Side-chain edits in a nanobody designed against a bacterial DUF6504 protein

A tryptophan marks the site on this bacterial DUF6504 domain-containing protein. It lies on a face of strands that also carries two tyrosines and a leucine, bordered by charged residues and the end of the chain. All structures and outcomes here are computed, so each change in binding is a prediction and not a measurement.

Target sequence: MKPSGFNPKARWDRHIPEDADASQQELLDEKIKVLAFFNSGKILPRLFIWRDKKYRVRATTYAWQERQGAETINRFSVYTGSDLYQLSFSNTTYGWRLDKILT

Starting nanobody: QLQLVESGGGLVQAGGSLRLSCTASGFTYLAGWFRQGPGKEREFVASILLEYGFPYYADSVKGRFTISRDNAKNTLYLQMNSLKSEDTAVYYCAARSRPGPPRLTNRSGYDYWGKGTRVTVSS

Modelled complex:
Amino acid sequence: MKPSGFNPKARWDRHIPEDADASQQELLDEKIKVLAFFNSGKILPRLFIWRDKKYRVRATTYAWQERQGAETINRFSVYTGSDLYQLSFSNTTYGWRLDKILT
Amino acid sequence: QLQLVESGGGLVQAGGSLRLSCTASGFTYLAGWFRQGPGKEREFVASILLEYGFPYYADSVKGRFTISRDNAKNTLYLQMNSLKSEDTAVYYCAARSRPGPPRLTNRSGYDYWGKGTRVTVSS
């Protein structure tokens, strides 16, 4: 049985995707609370709280890593049933952020 | 090198229905429909996250249009019900095959496009 929100075919990249969207709409960059599973080197976000509302992750549609200085940032595009969000997790601070809305 | 071919457009009376098809040599994980009405910019209509079957719709078509896929035939469908004159447009099939997070409603999230099929809704 597959966990809800898990996508075993989600792509993992060490590079920032070349798909640069110059028309950036909304950078949020807000701290959030996330319930996630950490399994065999994979991070599986399941739910996040943003501005006092709960958002259940129905699928992680893409996952990749970036370096920012000495810090490794794990990025996730997650679908909640209403919108697509980019989340990030820092391997250094163990903090979660909502980067932007991808919808 | 992905080829997308739309079909099913035509003339239909307001209140009527029409089904568009888009046949591809293969889809990856995001496909959708955009449209361009007279004198307007191309706008998002609907998308589907193909592995999951999760649809997403523009507010203007929600409840009237249904996007779906036949995996065996590599065909994407748009069922359009309760058509209105403002639905008159050229409809384009689009897909994303390159790596990266999907963007559902922005043209830049899609890297393959069909040539379009015309839908005219008469009053």

Numbering is sequential along each chain and follows no antibody scheme. Each candidate is made from, and compared with, the template, meaning the best design so far. Edited positions always belong to the binder.

Candidate 1 changes R to Y at position 98, P to E at 99 and T to N at 105, all in CDR3, the third binding loop. R98 has no regular partner, P99 grazes target D13, P17 and Y62, and T105 rests against target T103 and hydrogen-bonds to its backbone. The candidate ranks far lower. It has no reliable predicted placement, so the edits' separate effects are unknown.

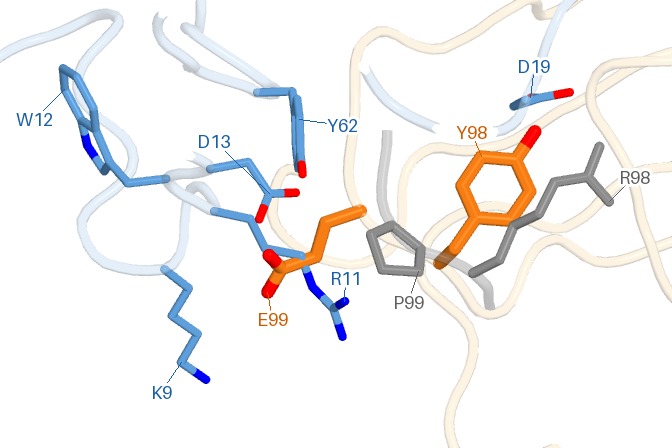
Positions 98 (R to Y) and 99 (P to E) are overlaid on the template's pose near target R11, D13 and Y62, with old side chains gray, new ones orange and target residues blue. Dashes in these pictures mark polar contacts in a single prediction; the text goes by what most predictions agree on, which may be fewer bonds.

Candidate 2 changes F to I at position 54 in CDR2, where the ring lies against target R58 and Y79. The modelled interaction gets weaker. The new contacts are uncertain, but in this template isoleucine may cover those residues less well.

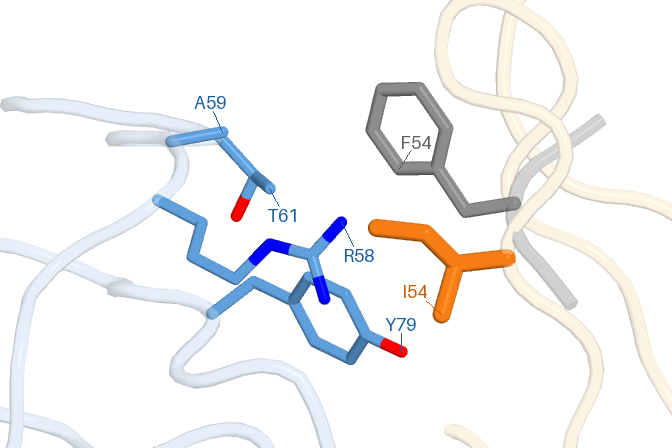
F to I at position 54 is shown beside target R58 and Y79.

Candidate 3 combines Y to R at position 52, G to A at 100 and S to G at 108. Y52 contacts target A59 and hydrogen-bonds to the target T60 backbone, the G100 backbone bonds to target Y62, and S108 brushes target D19 and D21. Together the edits are expected to hurt considerably. No dependable pose emerges, though disturbing either hydrogen bond could contribute.

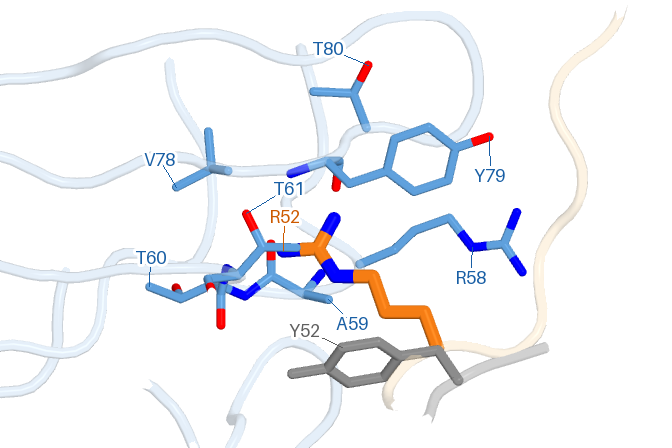
Y to R at position 52 is overlaid on the template's pose near target R58, A59 and T60.

Candidate 4 carries S to R at position 97, P to L at 99 and R to W at 103. S97 makes no lasting contact and P99 only light ones, while R103 forms a salt bridge with target D21 and meets target L102 through packing and a hydrogen bond to its backbone. This design ranks much lower. Its placement is unresolved, but tryptophan cannot keep the salt bridge, which is one plausible cost.

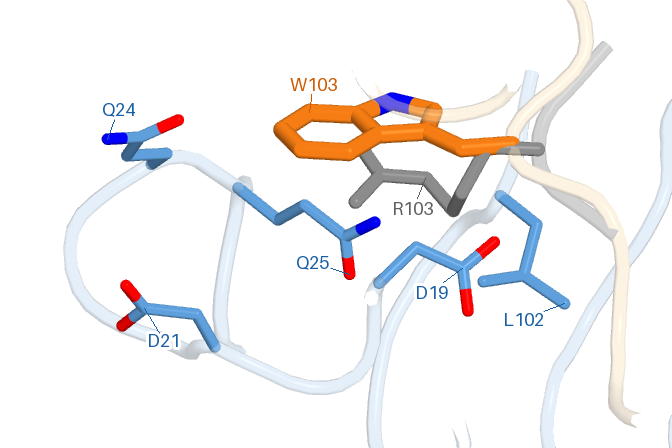
R to W at position 103 appears with target D19, D21 and L102.

Candidate 5 changes R to Y at position 96, a CDR3 residue with no consistent target contact. The edit is expected to hurt. No clear pose explains why, although removing a positive charge near target D19 may matter.

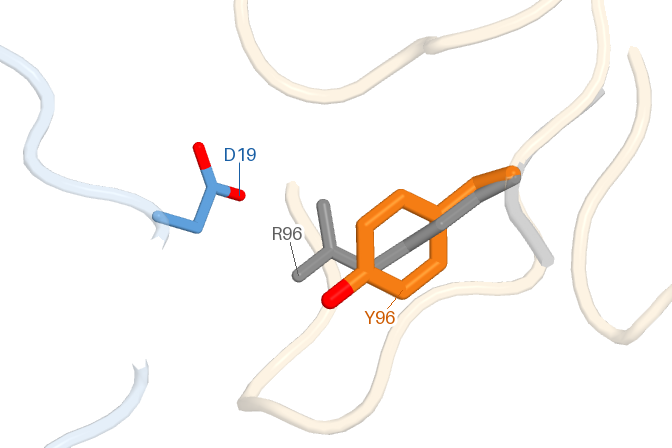
R to Y at position 96 is overlaid on the template's pose near target D19.

Candidate 6 changes Y to L at position 52, replacing the tyrosine that meets target A59 and T60. It ranks lower. The complex is not reliably placed, but leucine lacks both the ring and the hydroxyl, so packing or hydrogen bonding may suffer.

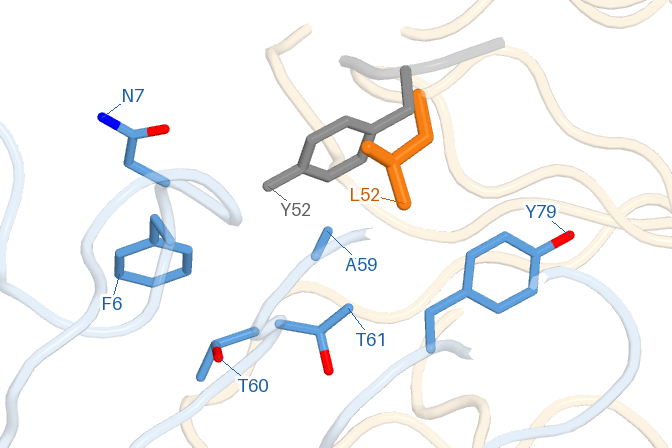
Y to L at position 52 is shown with target A59, T60 and T61.

Candidate 7 changes Y to H at position 52, G to I at 100 and P to V at 101. Y52 and G100 hydrogen-bond to target T60 and Y62 respectively, and P101 sits against target Y62 and W64. The modelled interaction weakens. The geometry is uncertain, though two branched side chains might crowd the target's aromatic rings.

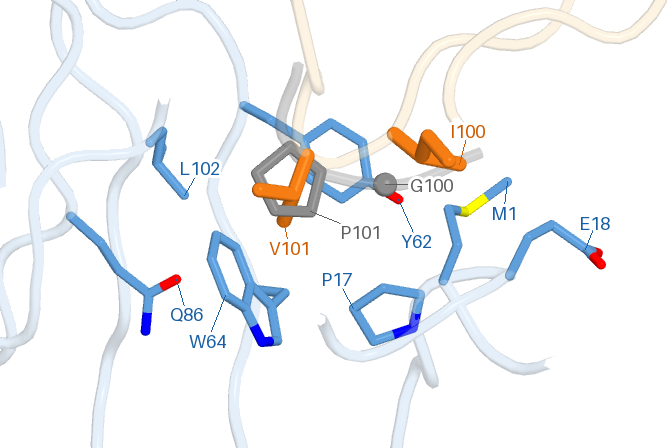
G to I at position 100 and P to V at 101 appear near target Y62 and W64.

Candidate 8 brings F to L at position 54, S to L at 97 and S to D at 108. F54 contacts target R58 and Y79, S97 has no regular partner, and S108 skims target D19 and D21. The result ranks lower and has no trustworthy pose. Loss of the ring and repulsion between aspartates are both possible causes.

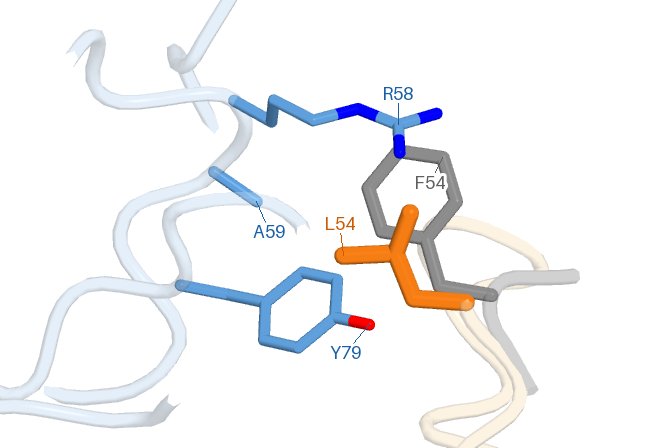
F to L at position 54 is overlaid on the template's pose beside target R58 and Y79.

Candidate 9 changes Y to D at position 29 in CDR1, R to Y at 103 and L to W at 104. Y29 has no lasting contact, R103 engages target D21 and L102, and L104 nestles against target L84 and T103. The modelled interaction gets much weaker. No new contacts can be assigned, but the lost charge pairing or the bulk at 104 could be responsible.

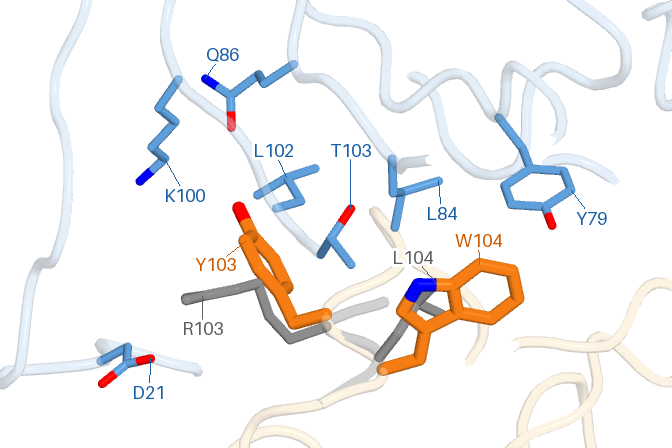
R to Y at position 103 and L to W at 104 are overlaid on the template's pose near target D21, L84 and L102.

Candidate 10 combines F to I at position 54, P to A at 101 and G to S at 109. F54 lies against target R58 and Y79, P101 lies against target Y62 and W64, and G109 has no regular partner. It ranks higher and becomes the template, carrying all three edits forward.

In the shifted pose, I54 keeps target Y79, A101 keeps target W64, and S109 makes no stable contact. Binder Y52 leaves target A59 and T60, and both it and binder Y29 now hydrogen-bond to the target T61 backbone. Binder L49 trades target Y79 for L84. Since the edit at 54 alone ranks lower, the gain probably depends on the other edits or on the combination reseating the loops.

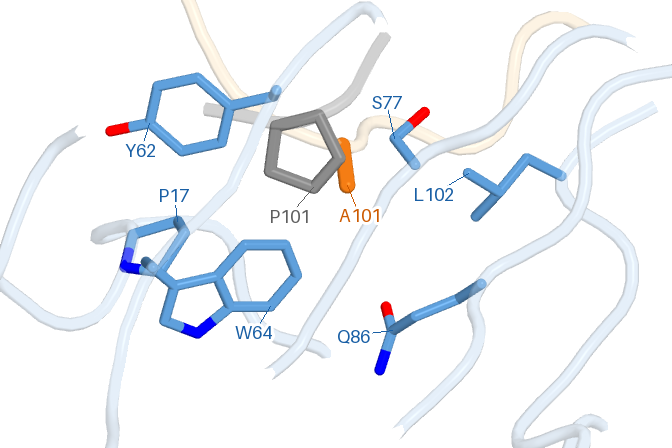
P to A at position 101 is shown beside target Y62 and W64.

Candidate 11 changes E to R at position 51 in CDR2, which has no persistent contact in this template. This is expected to hurt a great deal. R51 finds no partner either, but the pose moves: binder Y29 and Y52 give up their bonds to target T61 for contacts with target Y62 and T60 respectively, and binder R103 stops packing against target L102. Repulsion from nearby target K9 and R11 may drive the shift.

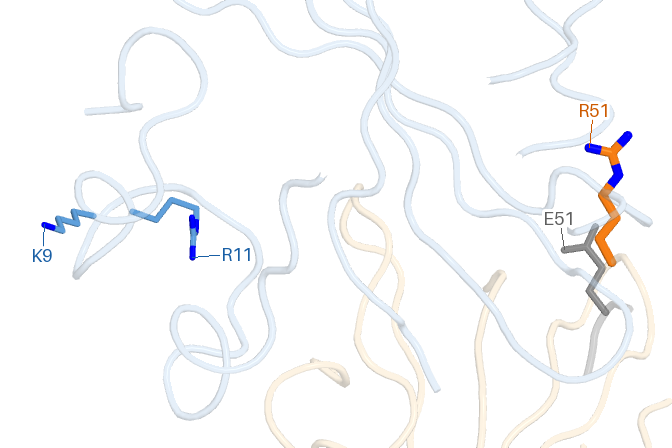
E to R at position 51 appears with target K9 and R11.

Candidate 12 changes S to N at position 108, where the serine now lacks a consistent contact. It ranks far lower. N108 reaches target D21, but the binder shifts and its Y29 and Y52 lose their hydrogen bonds to target T61. The longer side chain seems to gain a local contact at the expense of the wider fit.

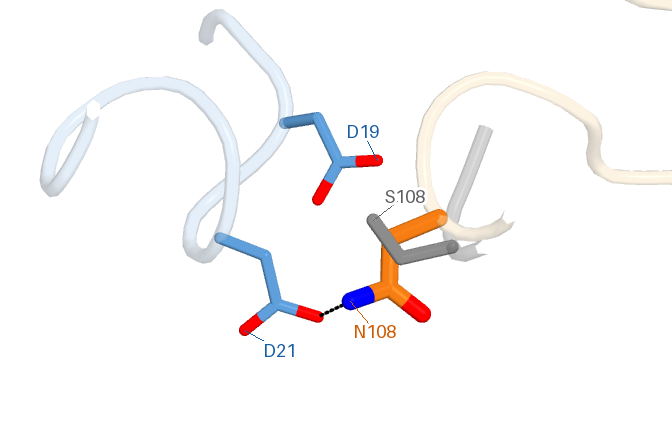
S to N at position 108 is shown near target D19 and D21.

Candidate 13 carries I to V at position 54, L to I at 104 and N to D at 106. I54 contacts target Y79, L104 touches target L84 and T103 and shares a backbone hydrogen bond with target L102, and N106 has no regular partner. The modelled interaction becomes far weaker, with no reliable placement. Altered hydrophobic packing or the added negative charge may be at fault.

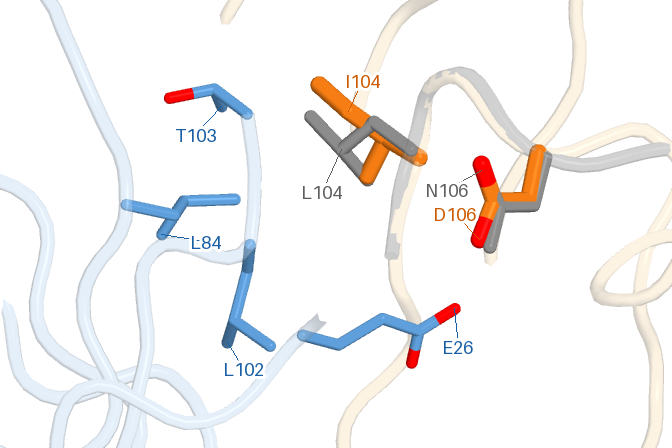
L to I at position 104 and N to D at 106 are overlaid on the template's pose near target E26, L84 and L102.

Candidate 14 changes A to Y at position 101, where the methyl group rests on target W64. It ranks far below the template. The pose is unresolved, but tyrosine is probably too large for a space that accepts alanine or proline.

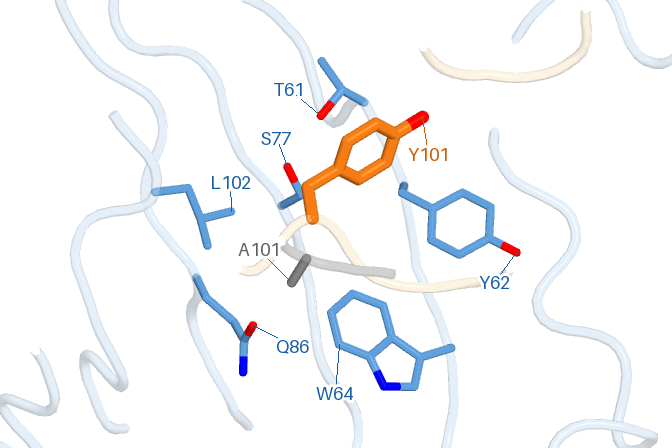
A to Y at position 101 appears among target Y62, W64 and Q86.

Candidate 15 changes P to I at position 55, a residue at the end of CDR2 without a stable target contact. The edit is expected to help, and it joins the template. I55 has no regular partner either, and binder Y29 loses its bond to target T61, so the contacts do not explain the gain. Removing proline may relax the backbone between binder I54 and Y56.

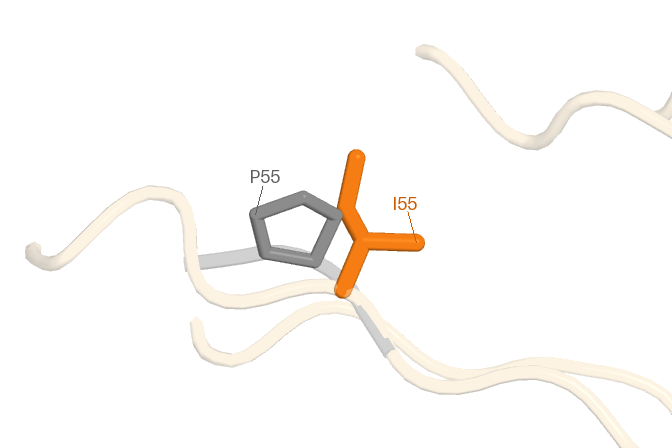
P to I at position 55 is shown with no target residue close enough to draw.

Candidate 16 changes G to A at position 100, where glycine now only grazes target Y62. It ranks lower and is not kept. A100 touches Y62 just as lightly, while binder P99 loses its packing against target R11, suggesting that the loop benefits from glycine's backbone freedom.

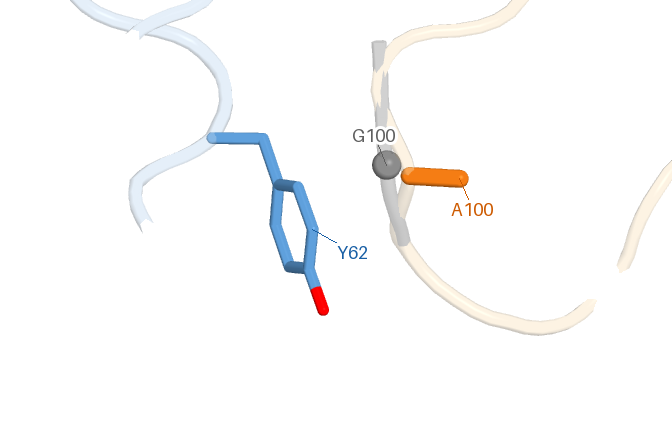
G to A at position 100 appears near target Y62, with the old binder overlaid on the new pose.

The best design overall is candidate 15, with F to I at position 54, P to I at 55, P to A at 101 and G to S at 109. It ranks far higher than the start, and its interface is predicted with moderate confidence.

Final nanobody: QLQLVESGGGLVQAGGSLRLSCTASGFTYLAGWFRQGPGKEREFVASILLEYGIIYYADSVKGRFTISRDNAKNTLYLQMNSLKSEDTAVYYCAARSRPGAPRLTNRSSYDYWGKGTRVTVSS

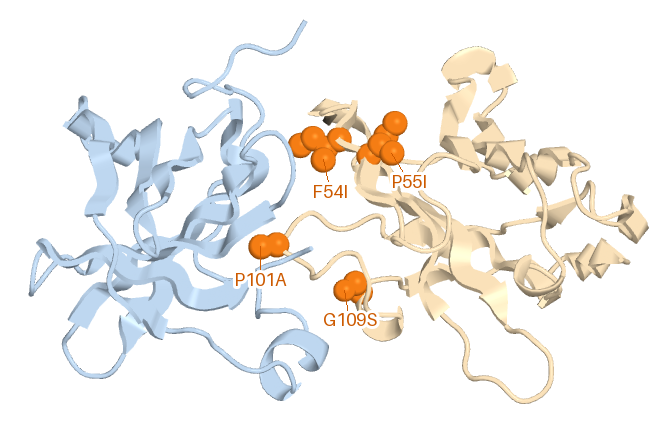
The final complex shows the target in pale blue and the binder in pale orange, with side chains that differ from the start as orange spheres.

For this target, the predictions favor tyrosine at binder position 52, which in the final model hydrogen-bonds to the backbone of target K9 and T61. They also favor a hydrophobic side chain at 54 against target Y79, with isoleucine succeeding only alongside other edits, and isoleucine over proline at 55. In CDR3, P99 lies against target R11 and Y62, glycine is preferred at 100, and a small residue at 101 suits target W64. Binder Y56, R103 and L104 hold the end of the target chain, with the leucine also covering target L84. Binder R96, N106 and S108 meet the acidic patch of target D19 and D21, which appears to suit positive or compact polar side chains. The predictions disfavor a large ring at 101, arginine at 51, leucine at 52, tyrosine at 96 and asparagine at 108.